Side-chain substitutions in a minibinder against MraZ

The target is the transcriptional regulator MraZ from an unclassified member of the Chloroflexota.

Target sequence: MFLGEHSHTIDEKGRLTLPARWREQLGPRVVVTRGMEPCLFVFPEAKFETFLNEINTVGLTAADARGLSRFFSSKATDDELDKQGRISLPQNLREFAQLNGEVMVVGAFDHIELWRPTQYAAADEELVKNVPDMSERVNQALQRPREK

Starting binder sequence: MSEDERIAEGREMLEMIARSVKDRIIRKLIEHVIRMAERRDPPEDIAAALSFAYGPIAARYLYGILTS

All structures and changes in binding described here are computational predictions, and none has been measured in the laboratory.

The first variant combines H32L and E44A. In the starting binder, which serves as the reference, His32 in helix 2 rests against target Val58, and Glu44 in helix 3 grazes target Met1 and Phe109. Predicted binding after these mutations deteriorates sharply. The variant cannot be placed reliably on the target, so its contacts are unknown, and the loss cannot be assigned to either mutation alone.

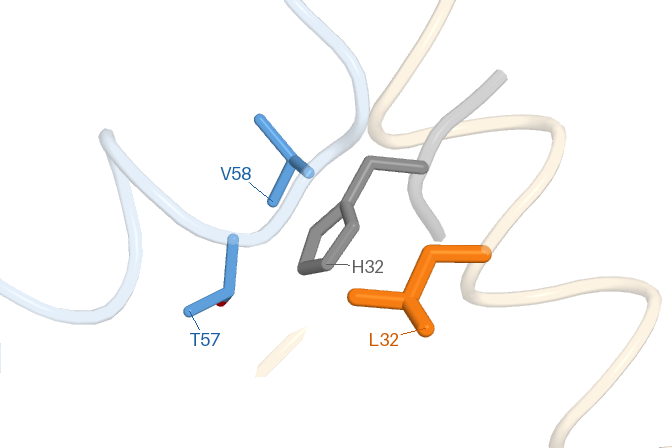
H32L beside target Thr57 and Val58, with the old side chain in gray, the new one in orange and target residues in blue. The close-ups each come from a single predicted structure, whose polar contacts are dashed; only those that persist from model to model count as bonds in the text.

Binder Ser20, in helix 1, lies against target Asn130. With S20L, modelled binding weakens. The binder shifts its position, and the leucine finds no lasting partner. A small polar side chain probably suits the neighboring asparagine better than a bulky hydrophobic one.

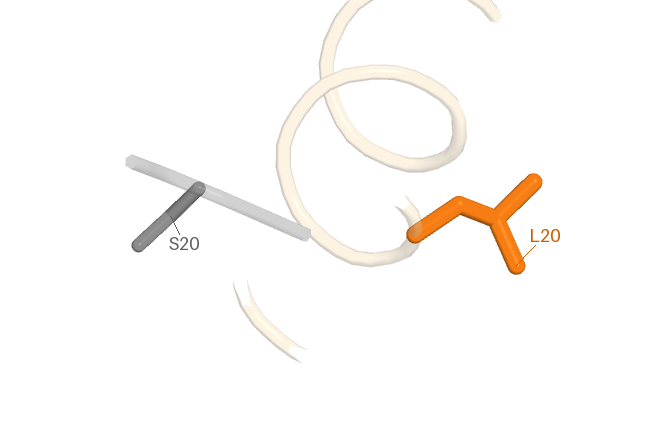
S20L, with the old binder superimposed on the new pose and no target residue near enough to draw.

The next variant pairs M1R, at the binder's N-terminus and without steady target contact, with A48L in helix 3, where the alanine meets target Asp110. The binder is predicted to end up binding far worse, and no dependable complex emerges. Leucine may crowd the target loop around Asp110, although the pair does not isolate that effect.

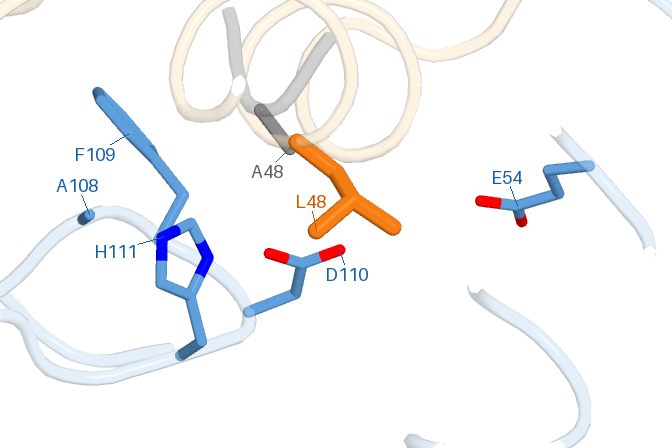
A48L, superimposed on the reference pose, near target Glu54, Phe109, Asp110 and His111.

E9A removes a carboxylate from helix 1 that only brushes target Arg137. On this prediction, the mutation would make binding about the same, and it is not kept. Ala9 lightly touches target Ala141, while binder Tyr61 and Ile65 gain contacts with target Leu127 and Val138, respectively. The glancing approach of opposite charges apparently contributes little.

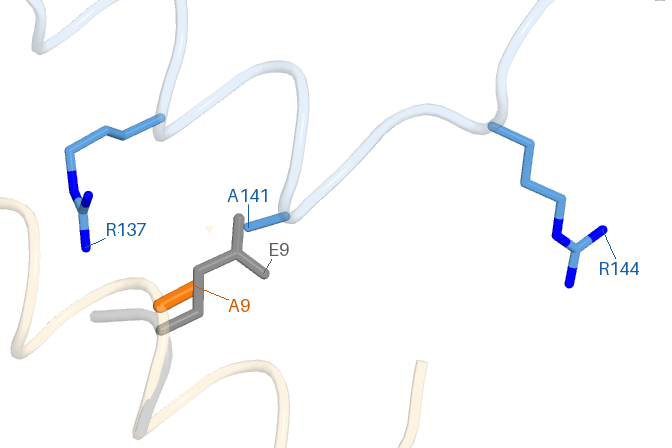
E9A with target Arg137, Ala141 and Arg144.

Y61E places an acid in helix 4, where the tyrosine ring lies across target Met134, Arg137 and Val138. This binder is expected to bind about as strongly as the reference, which stays in place. Glu61 holds none of the ring's contacts, suggesting that this packing is dispensable, however substantial it looks.

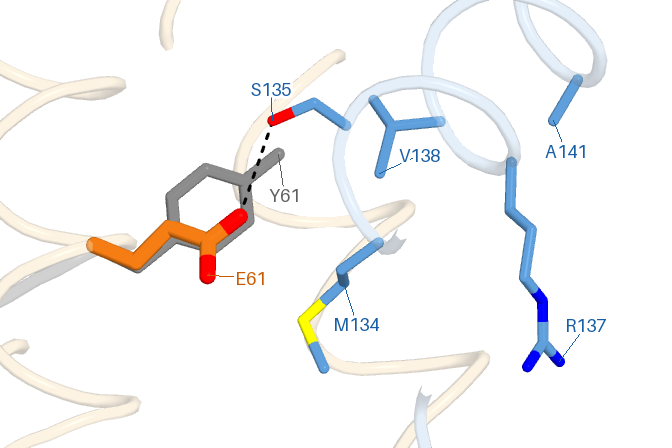
Y61E with target Met134, Arg137, Val138 and their neighbors.

E44D shortens binder Glu44, at the fringe of target Met1 and Phe109, by one methylene group while preserving its charge. Under this mutation, computed binding is far worse, with no well-defined bound arrangement. The faint original contacts do not explain so large an effect. Both variants that replace Glu44 fare badly, however, so its length may matter as well as its charge.

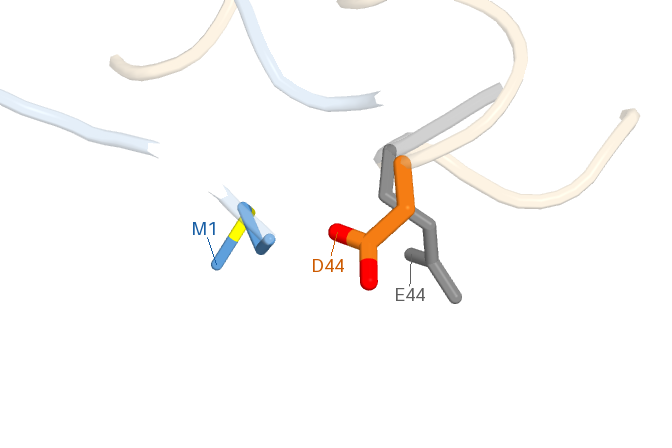
E44D beside target Met1.

S51I and I57Y are introduced together. Binder Ser51 in helix 3 just reaches target Ala108, His111 and Glu113, while Ile57 in helix 4 sits against target Tyr120, Asp124 and Leu127. Predicted binding after the pair deteriorates greatly, and the binder's placement becomes uncertain. Both side chains grow and the serine hydroxyl disappears, so crowding at either site or a lost polar interaction could be responsible.

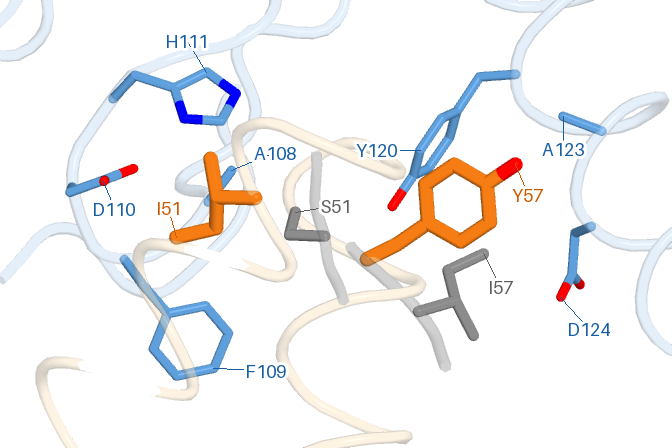
S51I and I57Y, superimposed on the reference pose, with target Ala108, His111, Tyr120 and Asp124 among the residues drawn.

Binder Ala49, in helix 3, makes no consistent contact with the target. With A49F, modelled binding improves. The ring reaches target Val58, and binder Tyr61 and Ser68 pick up contacts with target Leu127 and Ala141, respectively. Phenylalanine probably buries hydrophobic surface that a methyl group cannot reach. This variant becomes the reference.

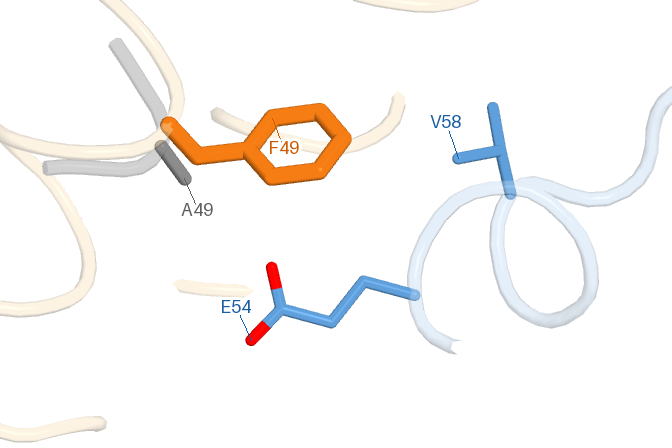
A49F with target Glu54 and Val58.

R60K alters a well-connected residue in helix 4: binder Arg60 forms a salt bridge with target Glu5, lies against target Phe109 and hydrogen bonds to target Tyr120. The binder ends up with about the same predicted affinity, and arginine is retained. Lysine only grazes Phe109. Elsewhere, binder Glu44 settles against target Met1, while binder Glu9 and Ser68 lose contacts. The arginine's polar interactions seem to offer little net benefit, perhaps because forming them requires shedding bound water.

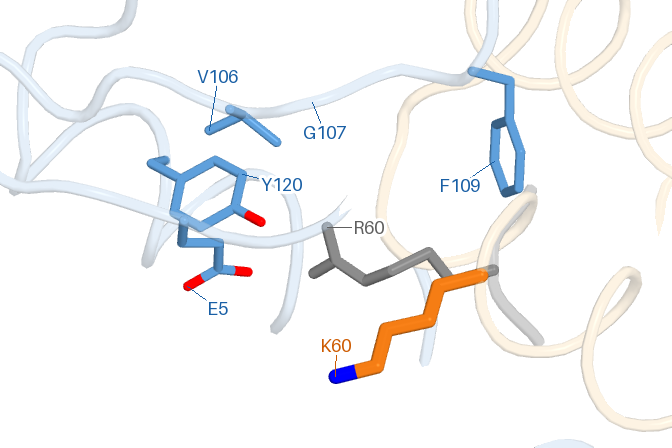
R60K with target Glu5, Val106, Gly107, Phe109 and Tyr120.

The next variant carries I26M and Y63L. Binder Ile26 in helix 2 contacts target Met36, and binder Tyr63 in helix 4 covers target Met1 and Phe109. On this prediction, the mutations would make binding much weaker. No reliable complex is available to inspect. Both replacements are hydrophobic, so the shape of the branched isoleucine, the flat ring or both may be what is missed.

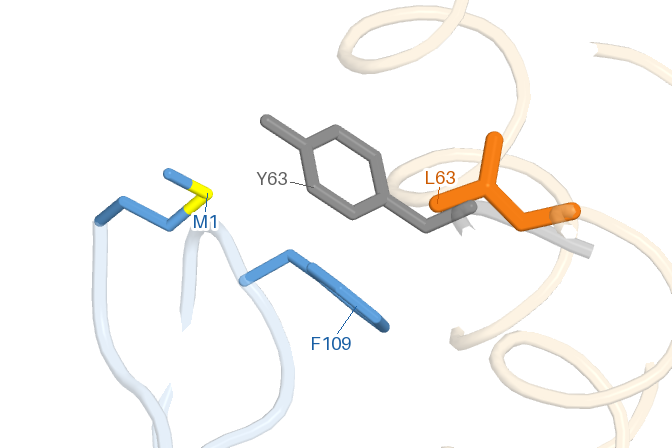
Y63L with target Met1 and Phe109.

A48V and F52H both fall in helix 3. Ala48 adjoins target Asp110, and Phe52 sits among target Met36, Phe41, Phe51 and Phe72. This binder is computed to bind more weakly than the reference. Val48 touches target Phe109 and Asp110, while His52 keeps Phe51 and hydrogen bonds to Asp110 but loses the rest of the hydrophobic cluster. Among other rearrangements, binder Ser51 trades its hydrogen bond with target Glu113 for one to the backbone of target Ala108. A polar ring may be a poor match for the cluster, though the valine could also be at fault.

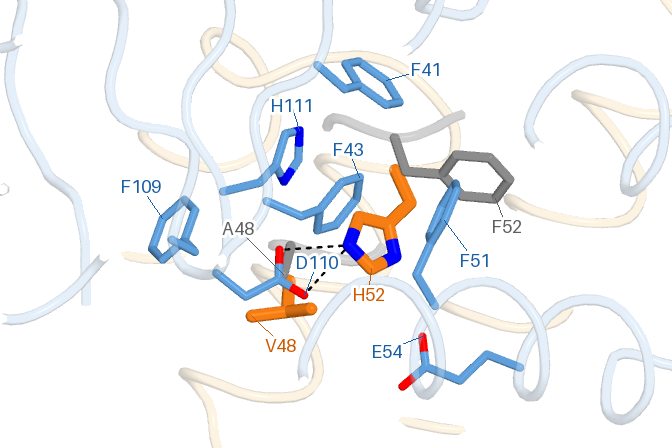
A48V and F52H with target Phe41, Phe51, Phe109, Asp110 and nearby residues.

A47R lengthens a helix 3 residue whose methyl group rests on target Phe109. Under this mutation, predicted binding is far worse, and the binder has no trustworthy placement. The likely reason is that a long, charged side chain cannot be accommodated where the helix approaches the target so closely.

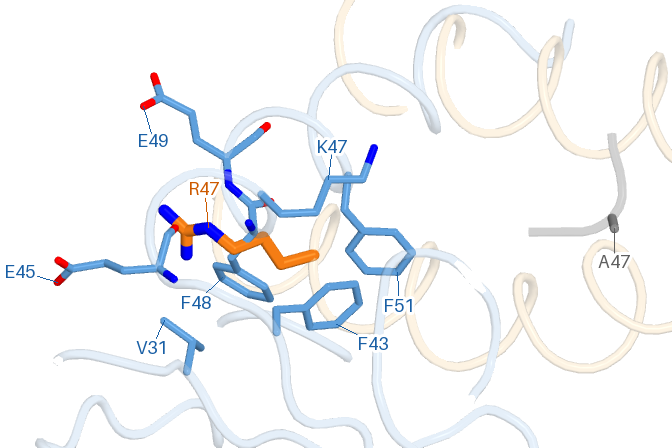
A47R, superimposed on the reference pose, with target Phe43, Glu45, Lys47, Phe48 and Phe51 among the residues drawn.

F52V puts a smaller, branched side chain where binder Phe52 meets target Met36, Phe41, Phe51 and Phe72. Modelled binding after this mutation improves. Valine keeps Phe41 and Phe51, and new contacts form between binder Ile25 and target Leu68, binder Glu44 and target Met1, and binder Phe49 and target Phe51, although binder Ser68 leaves target Ala141. Unlike histidine, valine is wholly nonpolar, and its compactness may let the surrounding surfaces settle together. The reference now carries A49F and F52V.

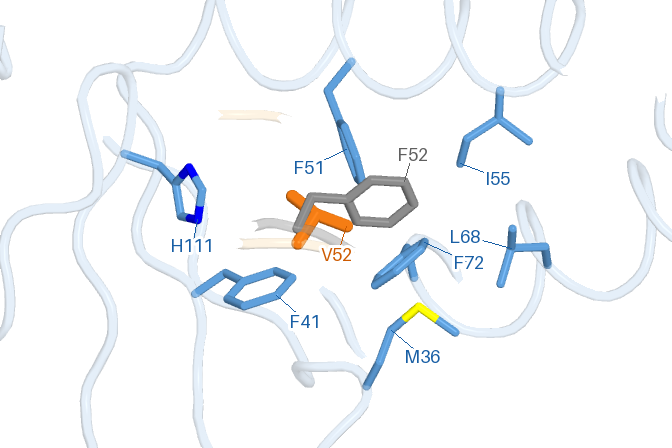
F52V with target Met36, Phe41, Phe51, Leu68, Phe72 and their neighbors.

Binder Tyr61 lies on target Met134, Arg137 and Val138, and in this reference also hydrogen bonds to Arg137. With Y61F, expected binding holds steady, and the mutation is not adopted. The ring stays against Met134 and Arg137 without the hydrogen bond, while binder Glu44 and Ile57 lose touch with target Met1 and Leu127, respectively. As with Y61E, the position appears tolerant.

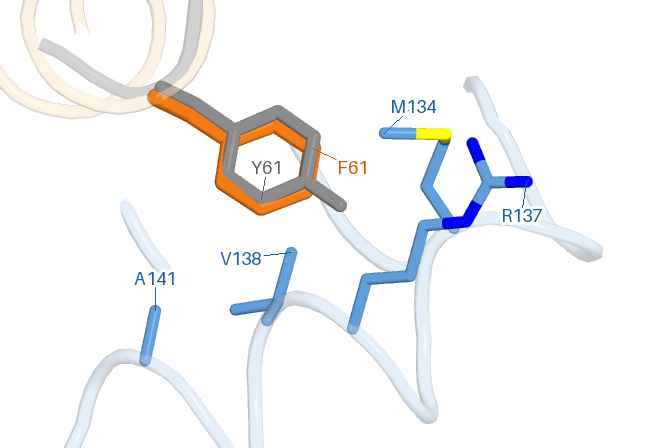
Y61F with target Met134, Arg137, Val138 and Ala141.

M36K and R60Y are made together. Binder Met36 in helix 2 skims target Glu54, while binder Arg60 engages target Glu5, Phe109 and Tyr120. The binder is predicted to end up binding better. Lys36 forms a salt bridge with Glu54, which binder His32 now also contacts. Tyr60 gives up the arginine's salt bridge but nestles against target Leu3, Gly107 and Phe109, hydrogen bonding to the backbone of target Gly4 and Gly107. The new charge pair, the ring's fit against exposed backbone or both could account for the gain. Both mutations join the reference.

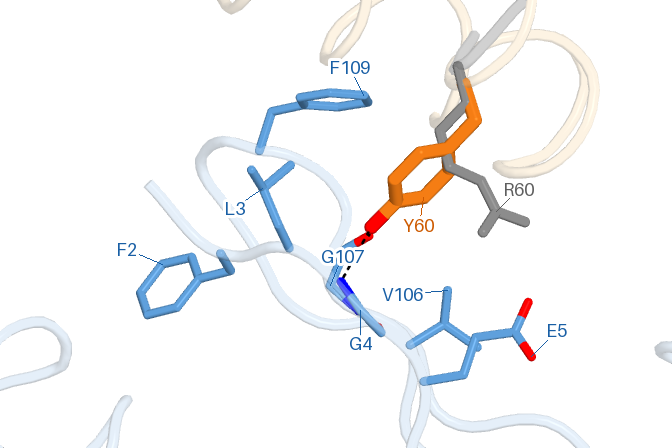
R60Y with target Leu3, Gly4, Glu5, Gly107, Phe109 and adjacent residues.

E12L replaces a helix 1 glutamate that has no regular partner on the target. On this prediction, binding would be essentially no different, so the reference stands. Leucine also finds no partner, and binder Met16 loses contact with target Val131. Added hydrophobicity seems to achieve little without a surface to cover.

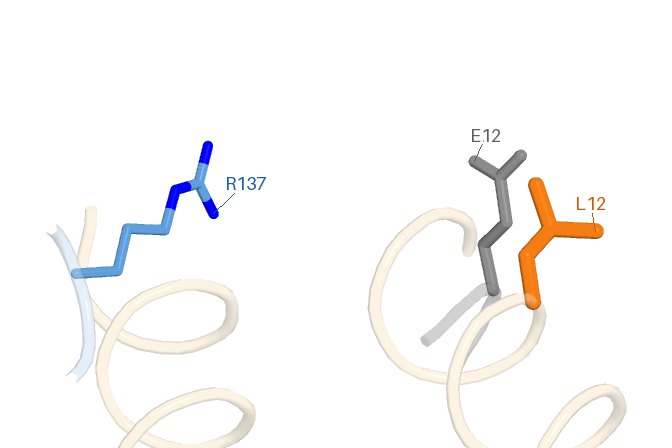
E12L near target Arg137.

K36R exchanges the binder lysine paired with target Glu54 for another basic residue. This binder is computed to bind about as strongly as the reference, and lysine stays. Arginine preserves the salt bridge, while binder Tyr54 and Tyr63 lose contacts with target Leu127 and Met1, respectively. Either positive side chain appears to serve.

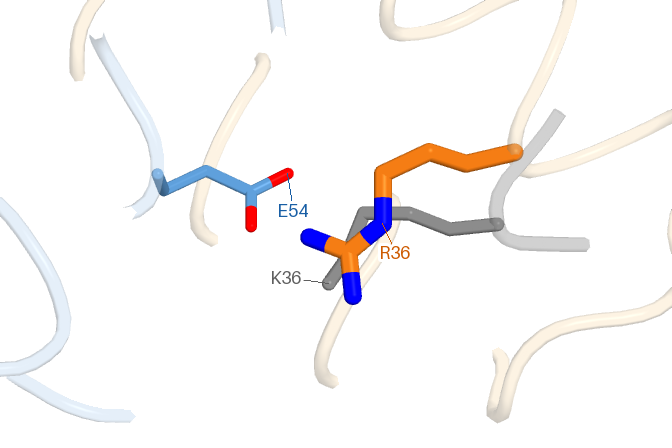
K36R beside target Glu54.

The best design in the series carries M36K, A49F, F52V and R60Y. It is predicted to bind far better than the starting binder, through an interface modelled with confidence.

Final binder sequence: MSEDERIAEGREMLEMIARSVKDRIIRKLIEHVIRKAERRDPPEDIAAFLSVAYGPIAAYYLYGILTS

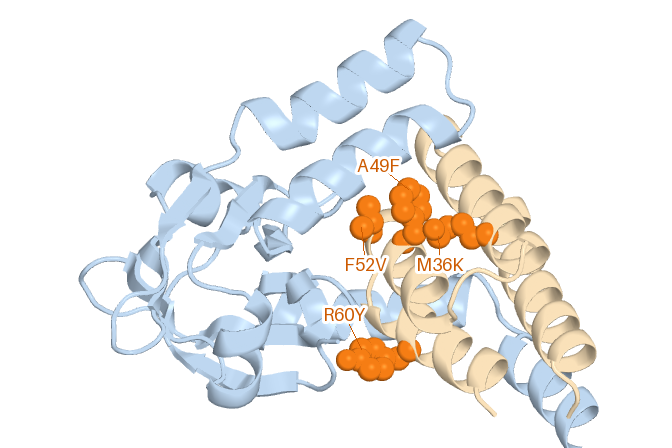
The whole final complex, with the target in pale blue, the binder in pale orange and the side chains that differ from the start as orange spheres.

The predictions favor a binder that meets the hydrophobic surface of MraZ with nonpolar side chains of suitable size: an aromatic ring at position 49 to reach target Phe51 and Val58, and a compact valine at 52 against target Phe41 and Phe51. They also favor, as a pair, a positive residue at 36 opposite target Glu54 and a tyrosine at 60 that combines packing with hydrogen bonds to the target backbone. Binder Arg24, paired with target Asp64, and binder Leu29, against target Met36, Val58 and Leu68, extend the interface but are untested.

Near target Phe109, the predictions favor keeping binder Glu44 and Ala47, and avoiding aspartate at the former and arginine at the latter. Evidence from paired mutations argues more tentatively against extra bulk at binder positions 48, 51 and 57, against a polar ring at 52, and against replacing Ile26, His32 or Tyr63. Binder position 20 is better left as serine than made leucine, whereas positions 9, 12 and 61 accept the substitutions tried with little change in predicted binding.